Substitutions in a nanobody against a Bursaphelenchus MSP domain-containing protein

Target sequence: MPPKAPTQEKLVPLIDVSPKSQKVAAAGGSFQLQLTSIADKPAAIRIKTSNNEFYRVKPVYQVIKPKEKKTLDVVRIPGPASKDKIIVQSMETREDEEPQDPFKAGCLPIEIHIEITAA

Starting nanobody (VHH) sequence: EVQLVESGGGLVQPGGSLRLSCAASDYSLRNYFFGWYRQAPGKGREFVAAITPDGITKYADSVKGRFTISRDNSKNTVYLQMNSLRAEDTAVYYCAAVRPSGVPDAYWGQGTQVTVSS

Co-folded model of the target and the binder:
């Protein structure tokens, strides 16, 4: 029986993030993203941006428990018009673990990309 | 409501200097992000410089080394020092202010004209 072709590692989402795209004035503004747990285990969350110079995100790390909803505050700093991404990384964790610690272990997190148009 | 007033524009020869000010009369701006933008006739609004509440500055490539943004929280004022002015710097200059949270859009001043001409 021939071996199956390698399949991509199963990527089972731990959270949902909304909205998937956001407009903001290039001169500045703020908006929120909503994170909703869709898993039965806690998820550690880390936020990255494609353009760190012009965004401030809070919190950068957090834990979301099953059935929880959390918010992410994003501020656009005055700058040139751009198309950017906010990258929401997630990993399974334990409730008593510090939210940054799972990301130190070298495993690849699940990523959700939120498109930002700063105009 | 934040109201911003720009001042310090005028007519200057190439190679000259001007200092623009952006002041708010009614509110502390300590926690605000500020930007300077400019608009020449018939063109879109162009980013010039920005400063964070922590004093970190950013500049458009066209002005780096010539312009300096700064803030004086005790005077509730943001400045743009413009040195080595060129004809292409001619524009209306606008100040923009953004709170860290709770406000969806920037507050804008009404602008101050800078004209660089022989």

Residues are numbered sequentially along each chain, not by an antibody scheme, and belong to the binder unless labelled as the target's. All structures and binding effects described here come from computation, and none has been measured.

The site comprises target strand residues G29, S30, R56, V75 and R76, and target loop residues A26, A27, G28, E53, F54 and I77 to P80. In the starting model, CDR1 residue F33 lies against target R56, I77 and P78, while CDR2 meets target E53, F54 and P78. CDR3 runs along target A27 to S30. The framework also takes part: Y37 hydrogen-bonds to the backbone of target A26 and G79, F47 covers target G79 and P80, and W108 rests on target A27.

Each round modifies the best design so far, and substitutions carry forward only where stated.

Round 1. V98→I + P100→A + D105→S alters CDR3, where V98 rests on target G28 and P78, P100 grazes target V75, and D105 skims target A25, G28 and G29. When these substitutions are introduced, the predicted complex is far weaker. No reliable binding arrangement emerges, so the contacts cannot show why three modest changes cost so much.

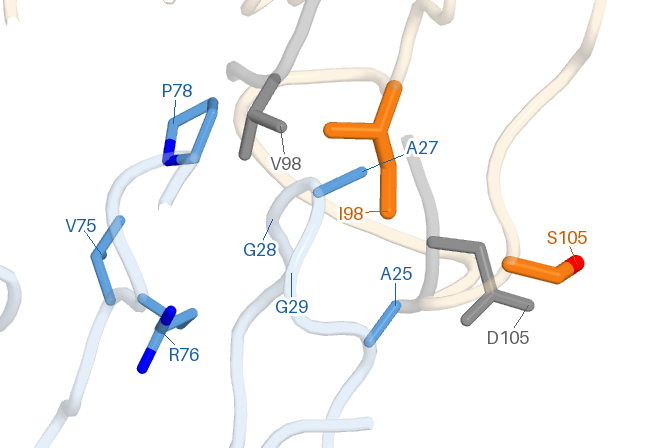
V98→I and D105→S near target G28, G29 and P78, with old side chains gray, new ones orange and target residues blue. These views use one predicted model apiece and draw its polar contacts as dashes; only those that persist from model to model count as bonds in the text.

Round 2. D54→R + S101→R replaces a CDR2 residue with no steady target contact and a CDR3 residue at the edge of target V75. In this variant, the computed association is much weaker than in the starting design. Its placement is uncertain. Added positive charge may be unwelcome on a surface bearing target R56 and K58.

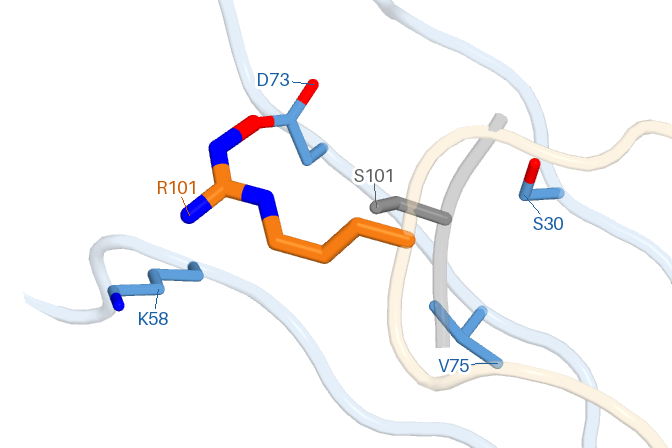
S101→R with target S30, K58, D73 and V75.

Round 3. G35→R + G102→L + D105→P changes light contacts: G35 in CDR1 with target P78, G102 with target S30, and D105 with target A25, G28 and G29. With this set, the binder may well bind far less avidly, according to the prediction. The model finds no convincing fit. Large side chains may lack room where the glycines were, and proline could strain the loop.

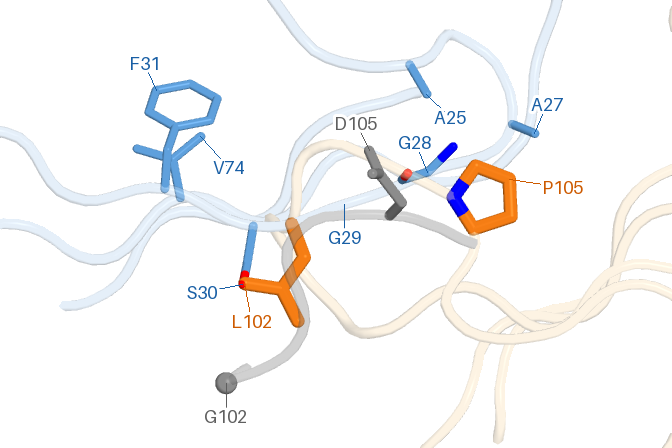
G102→L and D105→P, overlaid on the earlier design's pose, near target G28, G29 and S30.

Round 4. In F33→I + P104→V + A106→G, F33 gives up the ring facing target R56, I77 and P78. P104 brushes target G28 to S30, and A106 contacts target A27 and shares a backbone hydrogen bond with target G28. With these in place, predicted binding is far weaker than for the starting design. No dependable pose results. Lost aromatic surface and a floppier CDR3 are both plausible causes.

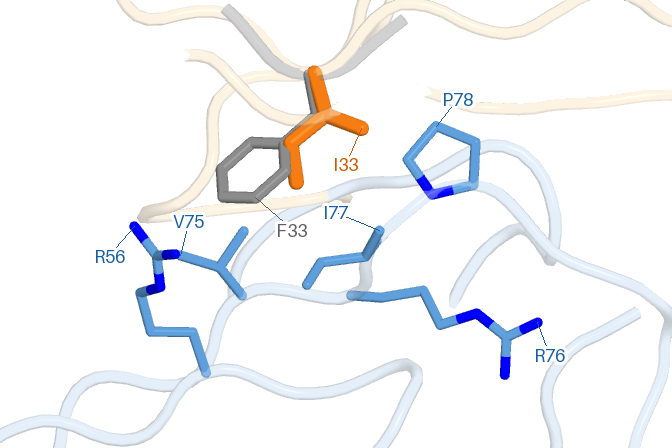
F33→I, overlaid on the earlier design's pose, with target R56, I77 and P78.

Round 5. L29→F + K58→Y changes a CDR1 residue without steady target contact and the CDR2 lysine lying on target E53 and F54. When the pair is introduced, the modelled complex is tighter, and both are kept. Y58 meets the same target residues and F29 stays clear of the target, while F33 loses its contact with target P78. An aromatic ring may suit target F54 better than a flexible lysine does, although F29 could help by shaping CDR1.

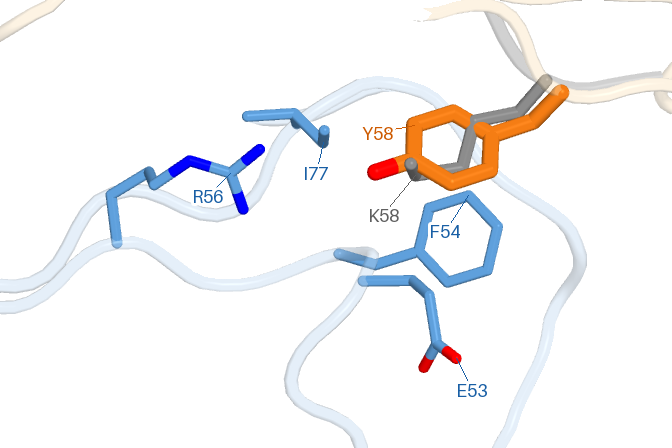
K58→Y with target E53, F54, R56 and I77.

Round 6. R30→S + D105→G + A106→P involves R30, which has no steady target contact, D105, which skims target G28 and G29, and A106, which touches target A27 and hydrogen-bonds to target G28. In this variant, the predicted association is stronger than in the best design so far, and all three carry forward. P106 nestles against target A27 and G28, G105 grazes target G28, and F33 regains target P78. The backbone bond at 106 disappears, as do the hydrogen bonds from V103 to target S30 and the contact of F47 with target P78. A flexible glycine beside a rigid proline may fit this small-residue target loop well enough to outweigh those losses.

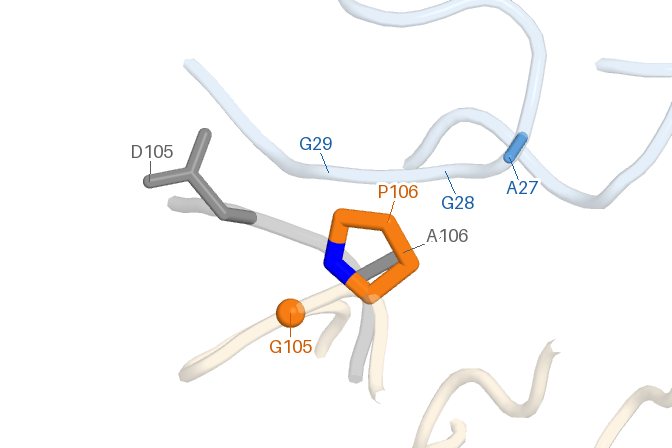
A106→P and D105→G with target A27, G28 and G29.

Round 7. P100→R + P106→M replaces two CDR3 prolines, the first just reaching target V75 and the second seated on target A27 and G28. With both changes, the binder is expected to bind far less avidly. Its position on the target is unresolved. Methionine may fit the shallow target loop poorly, and R100 could be repelled by target R56.

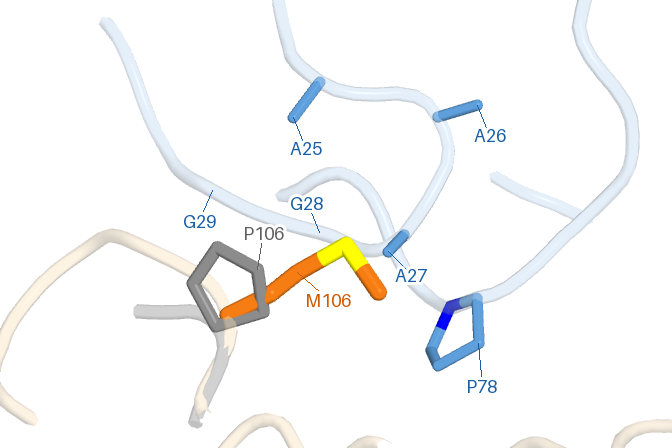
P106→M, overlaid on the earlier design's pose, near target A27, G28 and P78.

Round 8. F33→Y + P100→Y puts tyrosines where F33 contacts target I77 and P78 and where P100 grazes target V75. With these in place, computed binding is weaker than for the best design so far. Y100 reaches target R56, K58 and V75 and hydrogen-bonds to the backbone of target K58. Y33 trades target P78 for target R56, and F47 picks up target P78. The shift at 33 may cost more than the new contacts return, but neither tyrosine is tested alone.

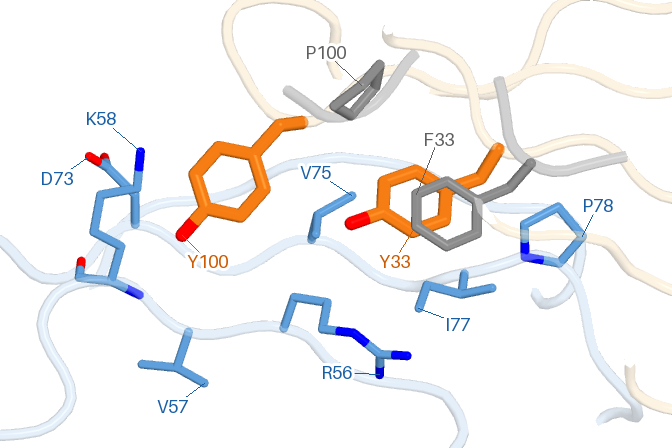
P100→Y and F33→Y with target R56, K58, V75, I77 and P78.

Round 9. Y58→H + V98→H changes the residues lying on target E53 and F54 and on target G28 and P78, respectively. When the histidines are introduced, the predicted complex is about as tight as before, and they are not retained. H58 keeps its partners and adds a hydrogen bond to the backbone of target E53. H98 leaves target P78, lies on target G28 and G29, and hydrogen-bonds to target S30 and the target G29 backbone. F33, F47 and T52 also gain contacts. The new polar bonds may only repay the cost of displacing water.

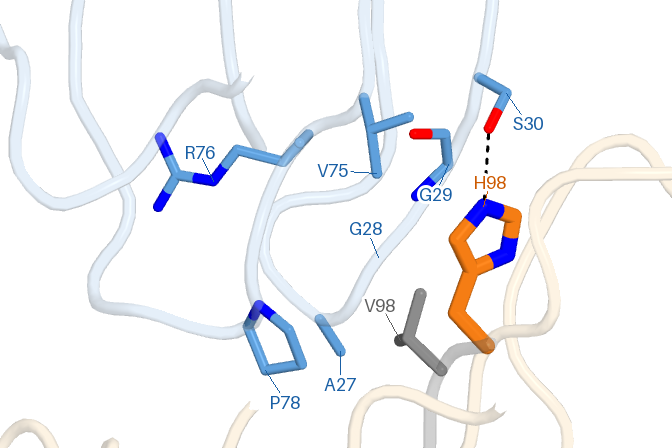
V98→H with target G28, G29, S30 and P78.

Round 10. F33→Y + A96→L + G102→R alters the ring on target I77 and P78, an alanine just touching target A27, and a glycine skimming target G29, S30 and V75. In this variant, the modelled association is far weaker than in the best design so far. Yet Y33 contacts target R56, V75 and I77, L96 meets target A27 and P78, R102 reaches target Q32, and Y58 gains hydrogen bonds to target E53 and R56. These added contacts do not explain the loss, though the extra bulk could strain CDR3.

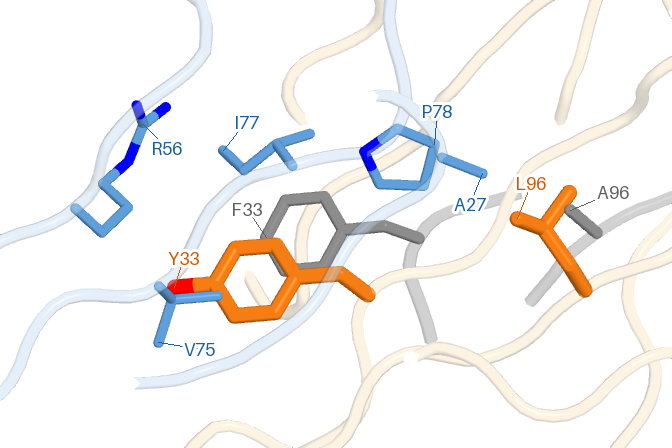
F33→Y and A96→L with target A27, R56, V75, I77 and P78.

Round 11. V98→F + S101→L enlarges the valine on target G28 and P78 and the serine bordering target S30 and V75. With this pair, the binder may well bind much as before, by the prediction, and neither change is kept. F98 lies over target G28 and G29, while L101 makes no steady contact. P100 settles on target V75 and P106 reaches target A25. Position 98 seems able to hold a flat ring by exchanging one contact for another.

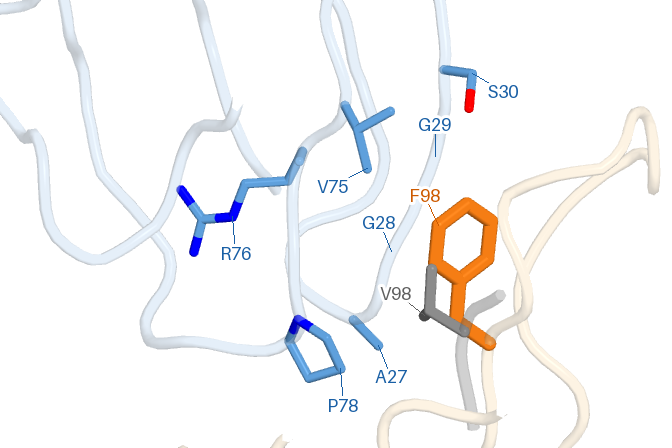
V98→F with target G28, G29 and P78.

Round 12. F33→S + Y58→N replaces the rings on target I77 and P78 and on target E53 and F54. With these in place, expected binding is much weaker than for the best design so far. The binder has no well-defined placement. Small polar side chains probably cannot cover these largely nonpolar patches.

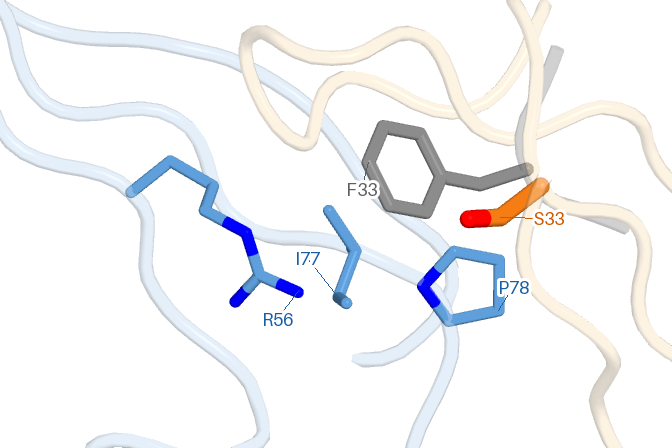
F33→S, overlaid on the earlier design's pose, with target R56, I77 and P78.

Round 13. F29→L + S101→T + G105→D restores two starting residues and adds a branch at 101. F29 has no steady target contact, S101 borders target S30 and V75, and G105 grazes target G28. When these are introduced, the computed complex is far weaker. The contacts hardly change and do not account for this: T101 brushes target S30, D105 skims target G28 and G29, and L29 remains clear. Loop conformation may be responsible.

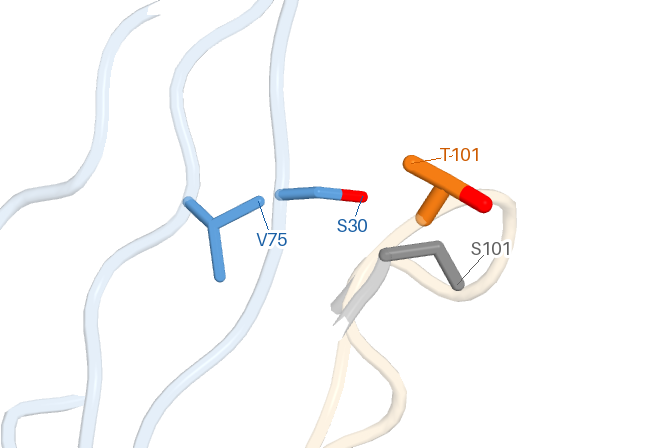
S101→T with target S30 and V75.

Round 14. G102→K + P106→R changes the glycine near target G29, S30 and V75 and the proline on target A27 and G28. In this variant, the predicted association is far weaker than in the best design so far. No credible docking arrangement appears. Long cationic side chains likely suit this small, uncharged stretch poorly, and CDR3 may miss the backbone geometry of glycine and proline.

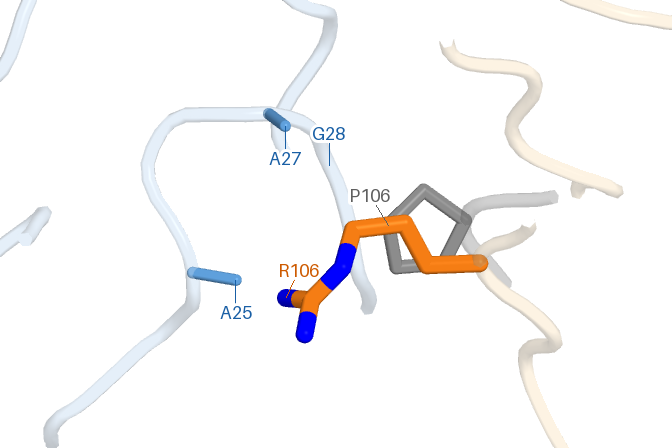
P106→R with target A25, A27 and G28.

Round 15. N31→D + P100→L changes a CDR1 residue with no steady target contact and the proline at the edge of target V75. With this pair, the binder is predicted to bind more avidly, and both carry forward. L100 packs against target R56 and V75, and P104 also closes on target V75. A50 loosens from target P78 and V98 from target G28. Leucine plausibly covers the target's valine and the aliphatic stem of its arginine. D31 makes no steady contact, but its charge could contribute from a distance.

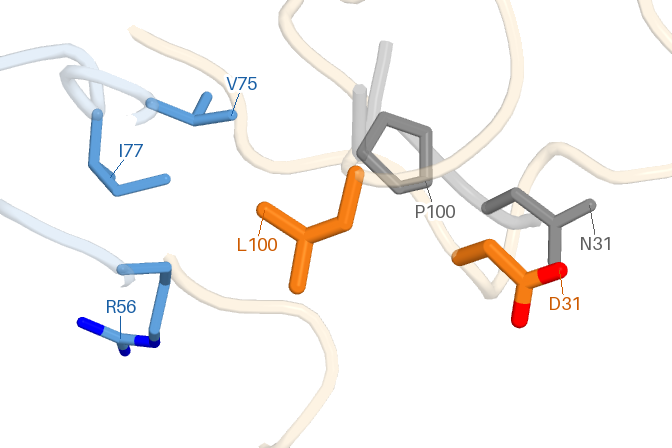
P100→L and N31→D with target R56, V75 and I77.

Round 16. F33→L + G105→F replaces the ring on target R56, I77 and P78 and the glycine skimming target G28 and G29. With these in place, modelled binding is much weaker than for the best design so far. The model cannot place the binder reliably. Leucine may lack the flat face wanted at 33, while phenylalanine may crowd the turn at 105.

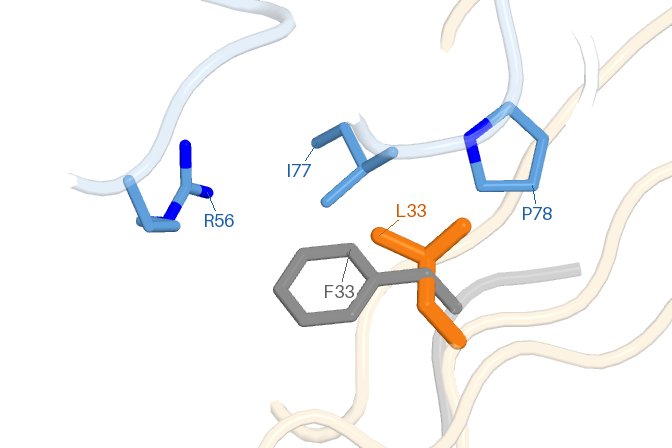
F33→L with target R56, I77 and P78.

Round 17. A50→G + Y58→E + P106→V alters the light CDR2 contact with target P78, the ring on target E53 and F54, and the proline on target A27 and G28. When all three are introduced, the predicted complex is far weaker. Its geometry is uncertain. E58 would bring like charge next to target E53, and valine may not hold the loop as proline does.

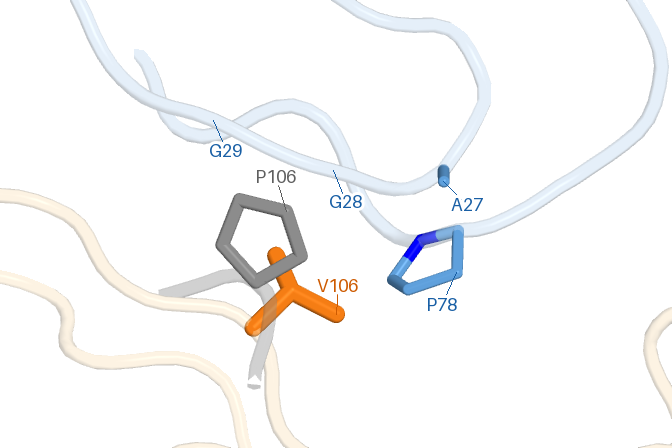
P106→V with target A27, G28, G29 and P78.

Round 18. F33→Y + G35→K + P106→E changes the ring on target R56, I77 and P78, the glycine beside target P78, and the proline on target A27 and G28. In this variant, the computed association is far weaker than in the best design so far. No trustworthy pose is found. Burying charges against nonpolar target residues is a likely penalty, and the hydroxyl at 33 may add to it.

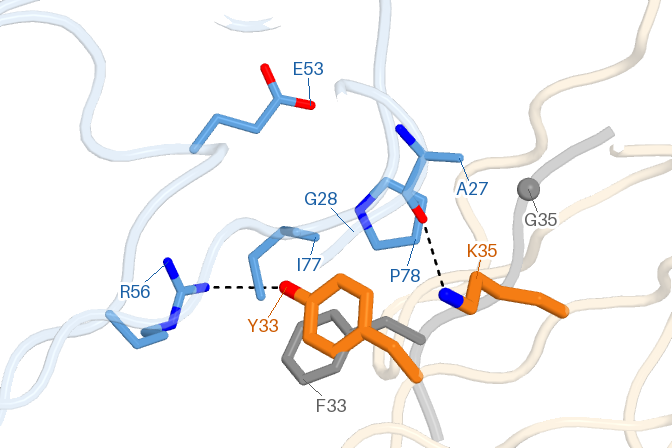
F33→Y and G35→K with target R56, I77 and P78.

The best design overall comes from round 15 and carries L29→F + R30→S + N31→D + K58→Y + P100→L + D105→G + A106→P. It is predicted to bind far better than the starting design, with a confidently modelled interface.

Final sequence: EVQLVESGGGLVQPGGSLRLSCAASDYSFSDYFFGWYRQAPGKGREFVAAITPDGITYYADSVKGRFTISRDNSKNTVYLQMNSLRAEDTAVYYCAAVRLSGVPGPYWGQGTQVTVSS

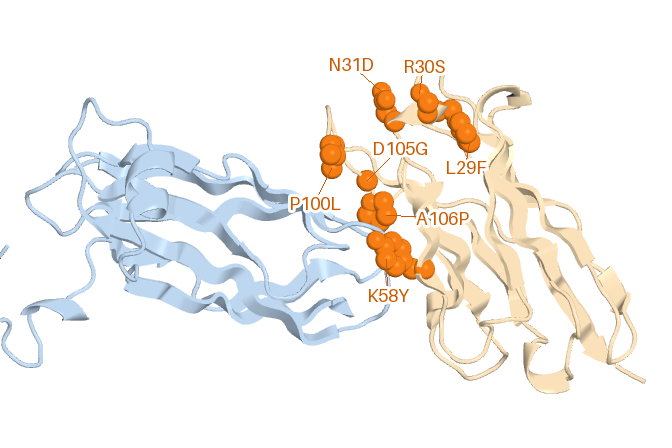
The final complex, with the target pale blue, the binder pale orange and side chains that differ from the start as orange spheres.

The predictions favor a mostly nonpolar, closely fitting binder surface, although every round combines substitutions and individual roles remain inferences. They favor phenylalanine at 33 over target R56, I77 and P78, and a ring at 58, preferably tyrosine, on target E53 and F54. In CDR3, they favor leucine at 100 against target R56 and V75, P104 on target S30 and V75, and G105 followed by P106 against target A27 and G28. V98 on target P78 suffices, with flat rings apparently tolerated there. Framework residues Y37, F47 and W108, never varied, complete the interface.

The predictions argue against replacing F33 or P106, against large side chains at G35 and G102, and against adding arginine or lysine to the binding face. On this target, extra contacts and hydrogen bonds do not by themselves improve predicted binding.